A binder for this DUF4325 domain-containing protein from Planctomycetia faces a mixed surface. The site spans helices and loops where greasy leucines and valines sit among hydroxyls, amides and charges. Covering hydrophobic groups is usually favorable, but burying a polar group costs it the company of water, so the binder has to offer something in return.

Target sequence: MTPIRVVELIGPVCVDPEDGAVLCQQTHTALAQGACAILDFSGVRTLTSSFLNSAVSCLFANFSVDALSQRLNWTGLDSTDEKLVHLVLKNAARYYNATPDQQAAILSASNRALED

The starting design, a 94-residue minibinder: MFKEFFDKLEKILEDYKEETDNENAKEFVEKLLKIIKEFKEKYDYDLKKLEEDLKNFYFNIIMADDDDDDFDPEFTDLLKLLIFKLSKFQKKLQ

Predicted starting complex, target first:
Amino acid sequence: MTPIRVVELIGPVCVDPEDGAVLCQQTHTALAQGACAILDFSGVRTLTSSFLNSAVSCLFANFSVDALSQRLNWTGLDSTDEKLVHLVLKNAARYYNATPDQQAAILSASNRALED
Amino acid sequence: MFKEFFDKLEKILEDYKEETDNENAKEFVEKLLKIIKEFKEKYDYDLKKLEEDLKNFYFNIIMADDDDDDFDPEFTDLLKLLIFKLSKFQKKLQ
Repeated sequence: MTPIRVVELIGPVCVDPEDGAVLCQQTHTALAQGACAILDFSGVRTLTSSFLNSAVSCLFANFSVDALSQRLNWTGLDSTDEKLVHLVLKNAARYYNATPDQQAAILSASNRALED
Repeated sequence: MFKEFFDKLEKILEDYKEETDNENAKEFVEKLLKIIKEFKEKYDYDLKKLEEDLKNFYFNIIMADDDDDDFDPEFTDLLKLLIFKLSKFQKKLQ
């Protein structure tokens, strides 16, 4: 099982949602082959919510929450980025397990909170 | 100019960090300052991308359930303020 070295695939600055989609595709390929995926962020200097949301969203569309919790692993993160990844994964899992009506409600509530 | 605007955003974050007792908020403010520094080095570029990132971060915090004791209302208000200033500054450029 070979880690995906994010600094080699994307670079040291992970801020662009389009780069997140590239990472998501590589991760999906590994998981689709029945393997575990290890995302290694060693050498990554900057990691944003925009990148992370994009990096994981397609995985929840294709794999169960339980499968991802057991087969998707994260290394090379500092403590703040670990907290951010945890938050992103928790919210994605909650959103993906929701019905379409619940998903719409979540998005509407979030937009209202920002506007307030 | 962009540099002066980014200096203002940094000042707001630095003032909050100095006054808050919330250690988790301090850690994330330091992360936000690092992100702003990355964008400041390319300061005539991508205010929209920075705004989108702050919005995504804000949404991640408020979508969290009752277990989000790590983030207080003052920190979420700080994020909303930064997002507002970014949006307003971009409108002035149009």

Every structure and effect described here comes from computer prediction, not measurement. Each candidate is built from the best design so far, called the reference, and compared with it. Residues belong to the binder unless marked as the target's.

## Candidate 1: A longer amide

N60, in helix 3, hydrogen-bonds to target N53, rests against target L87 and bonds through its backbone to target N91. What does N60Q do?

Result: Computed binding goes up, and this becomes the reference. Q60 gives up the bond to target N53 but adds a side-chain bond to target N91 and packing against target V88. The extra methylene probably provides useful reach.

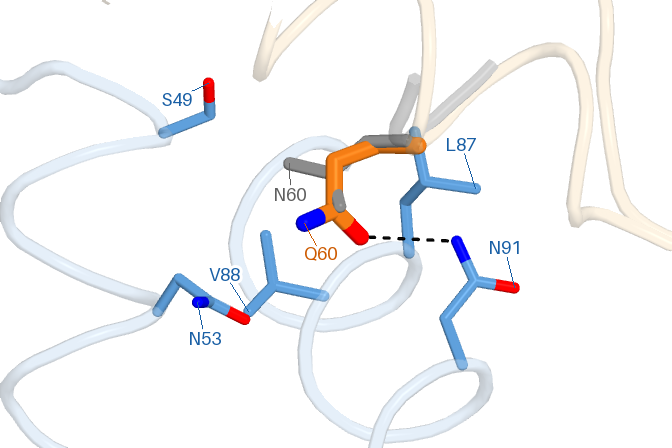
N60Q, with the old side chain gray, the new one orange, and target residues including N53, L87, V88 and N91 blue. These views use one predicted model apiece and draw its polar contacts as dashes; some don't hold up in repeat predictions, and the text doesn't count them.

## Candidate 2: Ring to branch

F59, in helix 3, lies against target S110 and L114. How does the smaller leucine of F59L fare?

Result: The predicted effect is neutral, so the reference stays. Leucine reaches the same partners, suggesting that they do not require an aromatic ring.

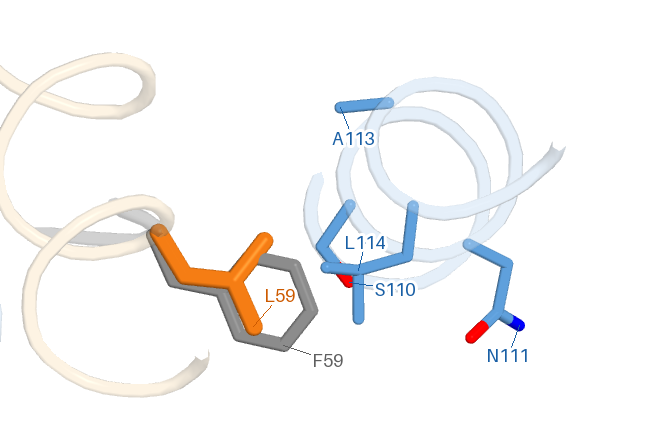
F59L beside target S110 and L114.

## Candidate 3: One carbon fewer

I35, in helix 2, contacts target T48. What follows from I35V?

Result: Computed binding holds about level, and I35 stays. Valine touches target T46 as well as T48, so either branched side chain seems to fit.

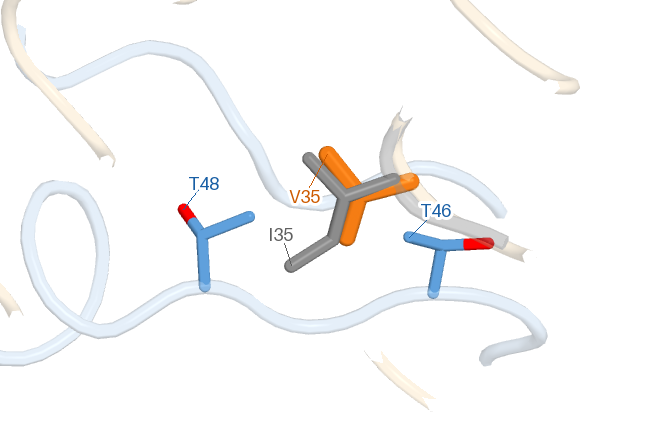
I35V with target T46 and T48.

## Candidate 4: Rearranging acids

In helix 2, E38 meets target V13, R45 and T46. In helix 3, N56 contacts target S49 and S50, and F59 covers target S110 and L114. Loop residue D68 pairs with target K90. What do E38D, N56D, F59N and D68A do together?

Result: The predicted effect is negative. D38 and D56 keep their partners, but N59 loses target L114 and A68 loses the salt bridge. Those losses may contribute, as may the new charge at position 56.

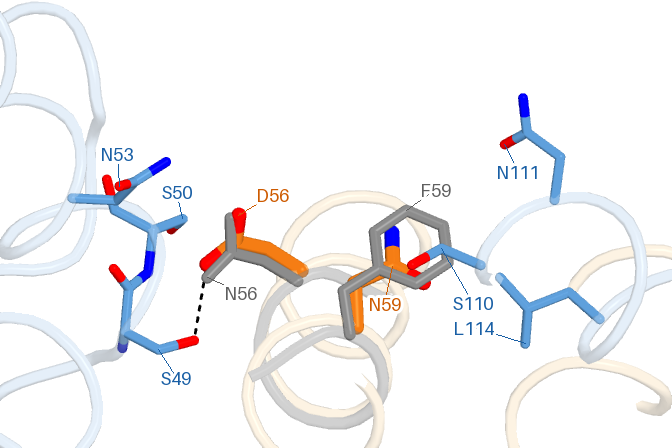
N56D and F59N near target S49, S50, S110 and L114.

## Candidate 5: Neutral replacements

In helix 3, K49 forms a salt bridge with target D16, while D53 hydrogen-bonds to target T48 and S50. What if K49L and D53N remove both charges?

Result: Computed binding goes up, and both changes enter the reference. L49 leans on target D16. N53 keeps its bond to target T48 and adds one to the backbone of target V15. Unlike charged aspartate, asparagine can donate hydrogen bonds, which may suit this loop, though neither change is tested alone.

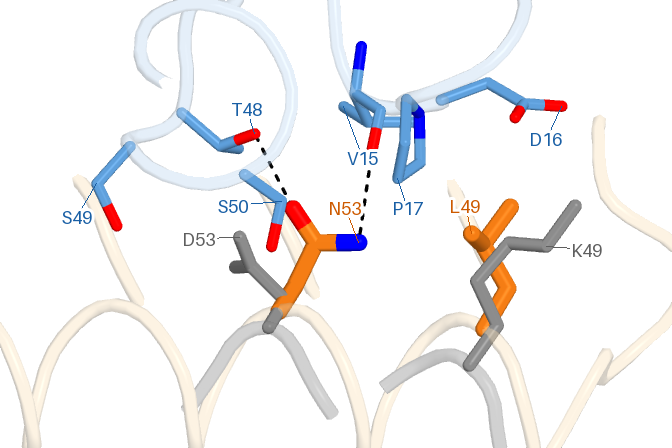
D53N and K49L near target V15, D16, T48 and S50.

## Candidate 6: A longer acid

Loop residue D65 only grazes target R94. Does the extra length of D65E matter?

Result: The predicted effect is negligible, and D65 remains. E65 does form a salt bridge with target R94, but water and the cost of ordering flexible side chains may offset it.

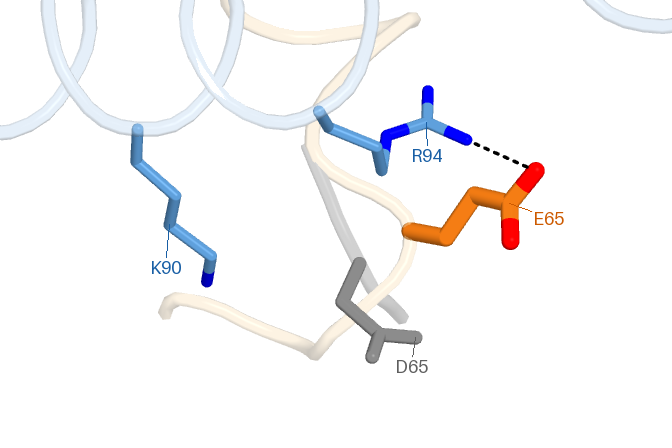
D65E beside target K90 and R94.

## Candidate 7: Charge and backbone

K42, in helix 2, sits near the similarly charged target R45, and loop residue A64 brushes target L87, N91 and R94. How do K42E and A64P fare?

Result: Computed binding goes down sharply, and the binder cannot be placed reliably. Proline might distort the backbone just after helix 3, but there are no dependable contacts to explain the drop.

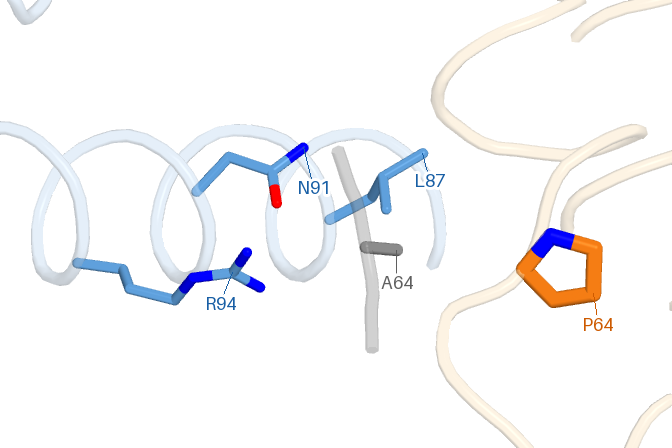
A64P laid onto the reference pose, near target L87, N91 and R94.

## Candidate 8: Along helix 3

F59 rests on target S110. M63 contacts target N91 and I106, and its backbone bonds to target R94. What comes of F59Q with M63I?

Result: Computed binding is about the same, so neither is adopted. Q59 hydrogen-bonds to target S110 and touches target L114, while I63 keeps methionine's partners and adds target S110. Position 59 appears to tolerate some polarity.

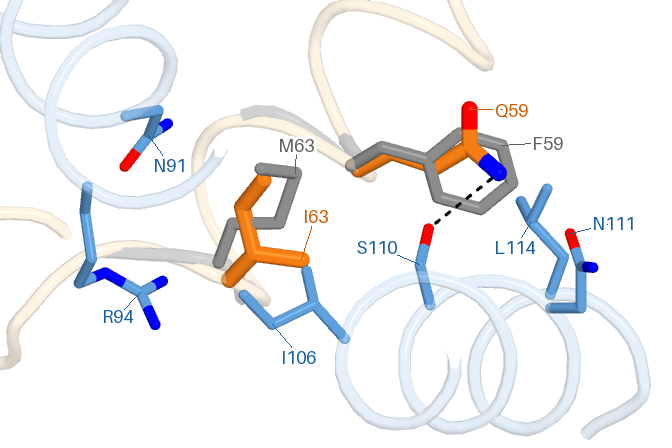
M63I and F59Q among target N91, R94, I106, S110 and L114.

## Candidate 9: Compact side chains

In helix 2, K31 pairs with target D78 and D81, E38 with target R45, and F39 touches target V15. In helix 3, M63 meets target N91 and I106. What about K31L, E38D, F39I and M63I?

Result: The predicted effect is positive, and all four join the reference. D38 and I63 keep their predecessors' partners, L31 makes only glancing contacts, and I39 has no lasting one. Elsewhere, K42 settles against target V13, and E52 against target P17 and S50. The helices may seat better, but the contacts do not clearly explain the gain.

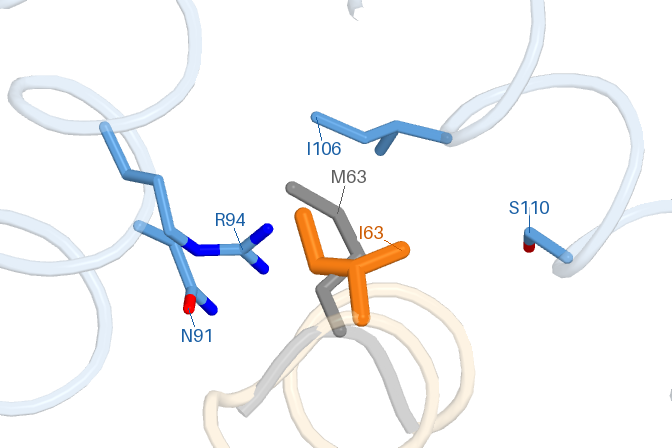
M63I with target N91, R94, I106 and S110.

## Candidate 10: Nonpolar swaps

I35, in helix 2, touches target T48. In helix 3, L49 covers target V15 and D16, N53 bonds to target V15 and T48, and F59 meets target L107 and S110. What happens with I35M, L49I, N53L and F59A?

Result: Computed binding goes down steeply. M35 still reaches target T48, but I49 and L53 disengage and A59 scarcely reaches target S110. Losing the hold on the loop around target V15 is a plausible contributor.

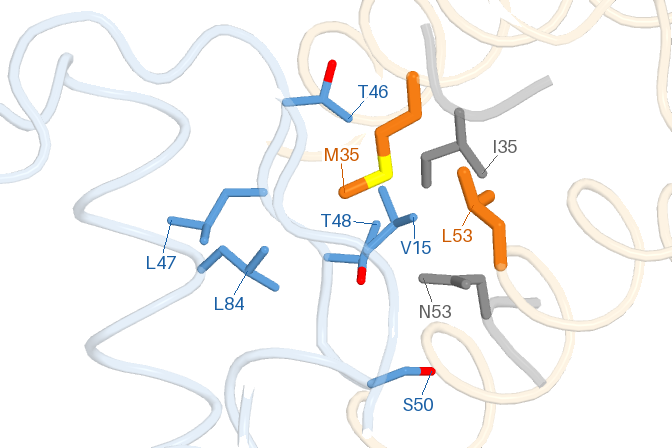
N53L and I35M near target V15, T46, T48 and S50.

## Candidate 11: Glycine and polar groups

In helix 2, L31 skims target T46, L47 and L84, and K34 bonds to the backbone of target R45. I62, in helix 3, contacts target S110 and A113, while nearby A64 brushes target L87. How do L31G, K34H, I62Q and A64H perform?

Result: The predicted effect is strongly negative. H64 rests on target L87, but the other three lose steady contact, and N24 and E27 lose their bonds to target K83. Glycine may loosen helix 2, although the changes cannot be separated.

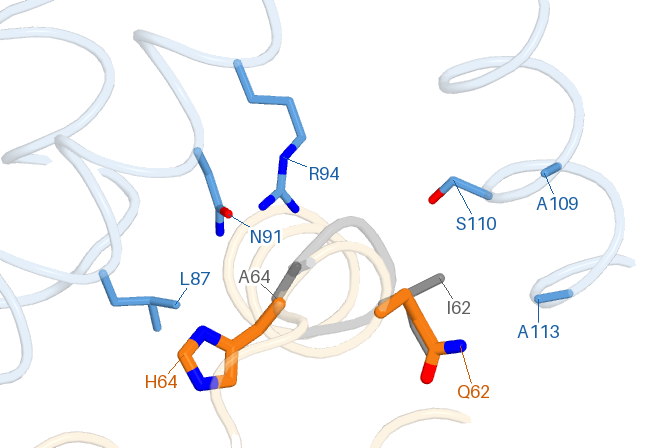
I62Q and A64H near target L87, N91, S110 and A113.

## Candidate 12: Basic side chains

L31 lightly contacts target T46, L47 and L84. Q60 bonds to target N53 and N91 while lying against target L87 and V88. What do L31K and Q60R bring?

Result: Computed binding goes far down, with no trustworthy arrangement of the complex. Earlier references carry K31, so suspicion falls on arginine, which may be too large and charged for glutamine's niche.

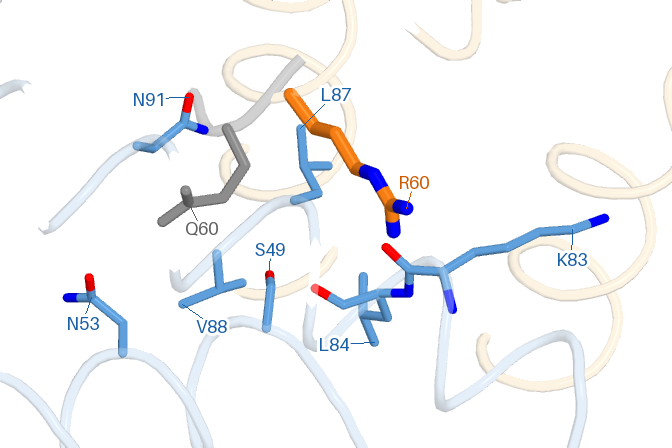
Q60R laid onto the reference pose, among target N53, L87, V88 and N91.

## Candidate 13: Charges and aromatics

E27, in helix 2, engages target T80 and K83, while loop residue D46 has no regular partner. In helix 3, F57 touches target L84, and Y58 covers target A113 and L114. What is the effect of E27K, D46N, F57L and Y58F?

Result: Computed binding hardly moves, and the reference stands. K27 loses the salt bridge to target K83, L57 loses target L84, and F58 keeps tyrosine's packing. The lost contacts may be dispensable, or offset by gains such as D65 pairing with target R94.

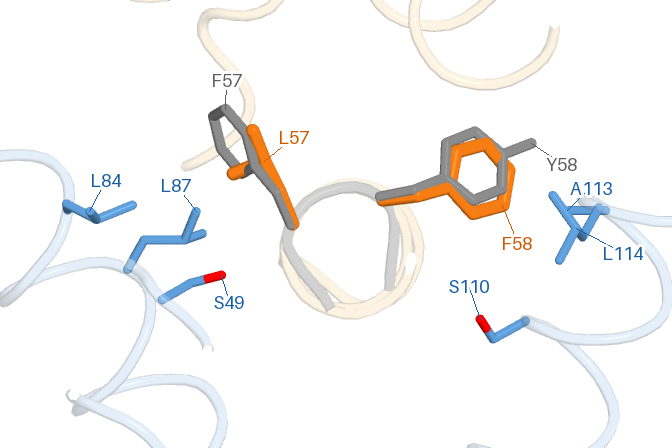
Y58F and F57L near target S49, L84, A113 and L114.

## Candidate 14: A pair of leucines

N53 bonds to target T48 and the backbone of target V15. K80, in helix 4, bonds to the backbones of target A113 and D116. How do N53L and K80L compare?

Result: The predicted effect is negative. L53 touches the same residues without hydrogen bonds, and L80 leaves the interface. Packing alone seems a poor substitute for polar bonds, though either change could be responsible.

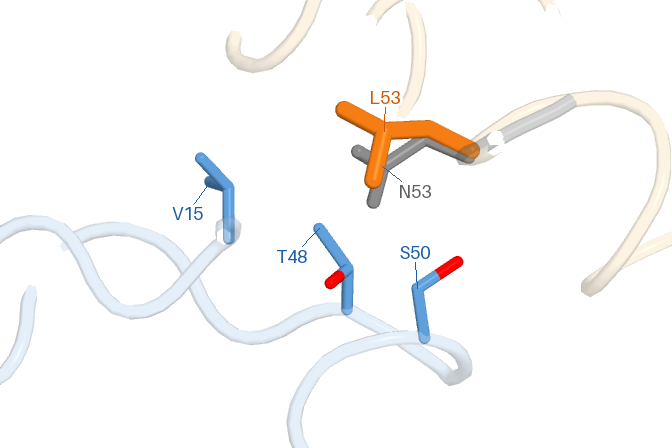
N53L beside target V15, T48 and S50.

## Candidate 15: Size and polarity

In helix 3, F57 meets target L84, F59 meets target L107 and S110, and I63 meets target N91 and I106. K80 holds the target's C-terminal end. Where do F57S, F59K, I63Y and K80I lead?

Result: There is a large negative predicted effect, and the binder's placement is uncertain. Reshaping so much of the hydrophobic face of helix 3 may spoil the fit, but no contacts confirm this.

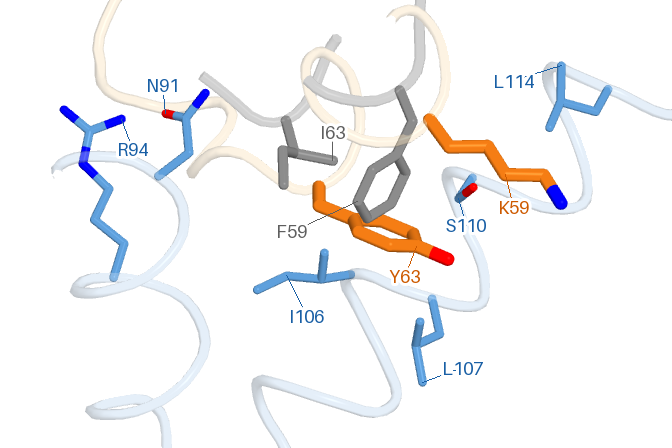
I63Y and F59K laid onto the reference pose, near target N91, I106, L107 and S110.

## Candidate 16: Arginine and methionine

In helix 3, K55 lies on target L114, and Q60 links target N53 and N91. What do K55R and Q60M do?

Result: Computed binding goes down. R55 keeps its partner, while M60 nestles against target S49, L84 and L87 but lacks the amide's hydrogen bonds. That loss is the likelier cause.

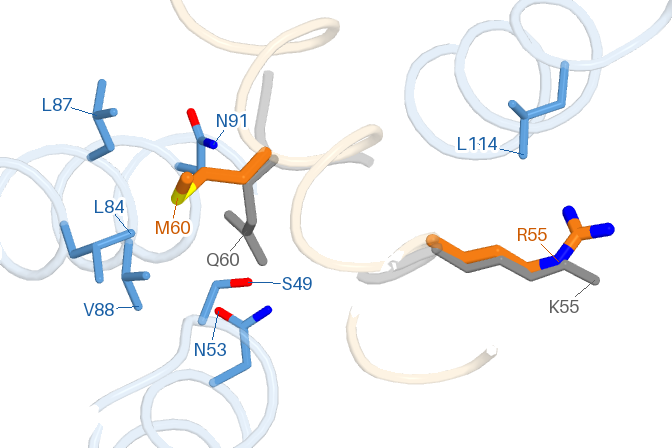
Q60M and K55R near target N53, L84, L87, N91 and L114.

## Candidate 17: Across the interface

In helix 2, N24 bonds to target K83, D38 pairs with target R45, and Y43 touches target V15. In helix 3, Y58 covers target A113 and L114. How do N24M, D38E, Y43R and Y58G turn out?

Result: The predicted effect is negative. R43 gains salt bridges to target D16 and D19, and E38 keeps its pairing, but M24 disengages and G58 hardly reaches target L114. The lost contacts and a more flexible helix may outweigh the new charge pairs.

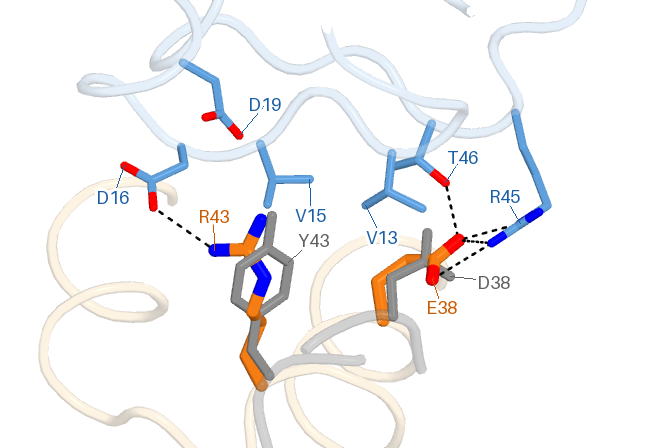
D38E and Y43R near target V15, D16, D19 and R45.

## Candidate 18: Glycine and methionine

K42, in helix 2, leans on target V13, and Q60 bonds to target N53 and N91. What happens when K42G accompanies Q60M?

Result: Computed binding goes down heavily, so the reference stays. G42 loses contact, and M60 sits against target S49, L87 and V88 without side-chain hydrogen bonds. A looser helix 2 may compound the loss of the amide.

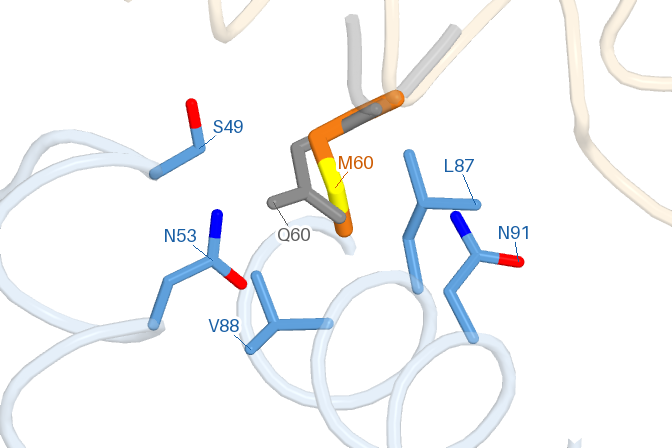
Q60M among target S49, N53, L87, V88 and N91.

## What this target wants

The best design is candidate 9, which carries K31L, E38D, F39I, K49L, D53N, N60Q and M63I. Its computed binding is far above that of the starting design, and its interface is predicted with confidence.

Final sequence: MFKEFFDKLEKILEDYKEETDNENAKEFVELLLKIIKDIKEKYDYDLKLLEENLKNFYFQIIIADDDDDDFDPEFTDLLKLLIFKLSKFQKKLQ

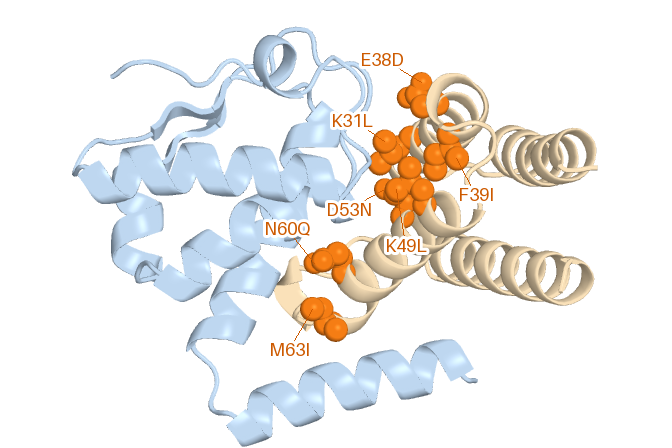
The final complex, with the target pale blue, the binder pale orange and side chains that differ from the start as orange spheres.

The predictions favor a helix 3 that combines hydrophobic packing with well-placed amides. The clearest case is glutamine at 60, which lies against target L87 and V88 while bonding to target N53 and N91. Asparagine at 53, bonding to target V15 and T48, is favored together with leucine at 49.

The supporting positions are less certain, since most change only in groups. The best design has an aromatic ring at 58 and isoleucines at 62 and 63 against the target's I106 to L114 stretch, an acid at 38 facing target R45, and lysine at 80 bonding to the target backbone. Position 35 accepts isoleucine or valine, and 59 accepts phenylalanine, leucine or, alongside I63, glutamine.

The predictions disfavor combinations that replace the amides at 53 or 60, strip the hydrophobic face of helix 3, or put glycine in the contacting helices or proline just after helix 3. An added salt bridge is no guarantee of a predicted gain.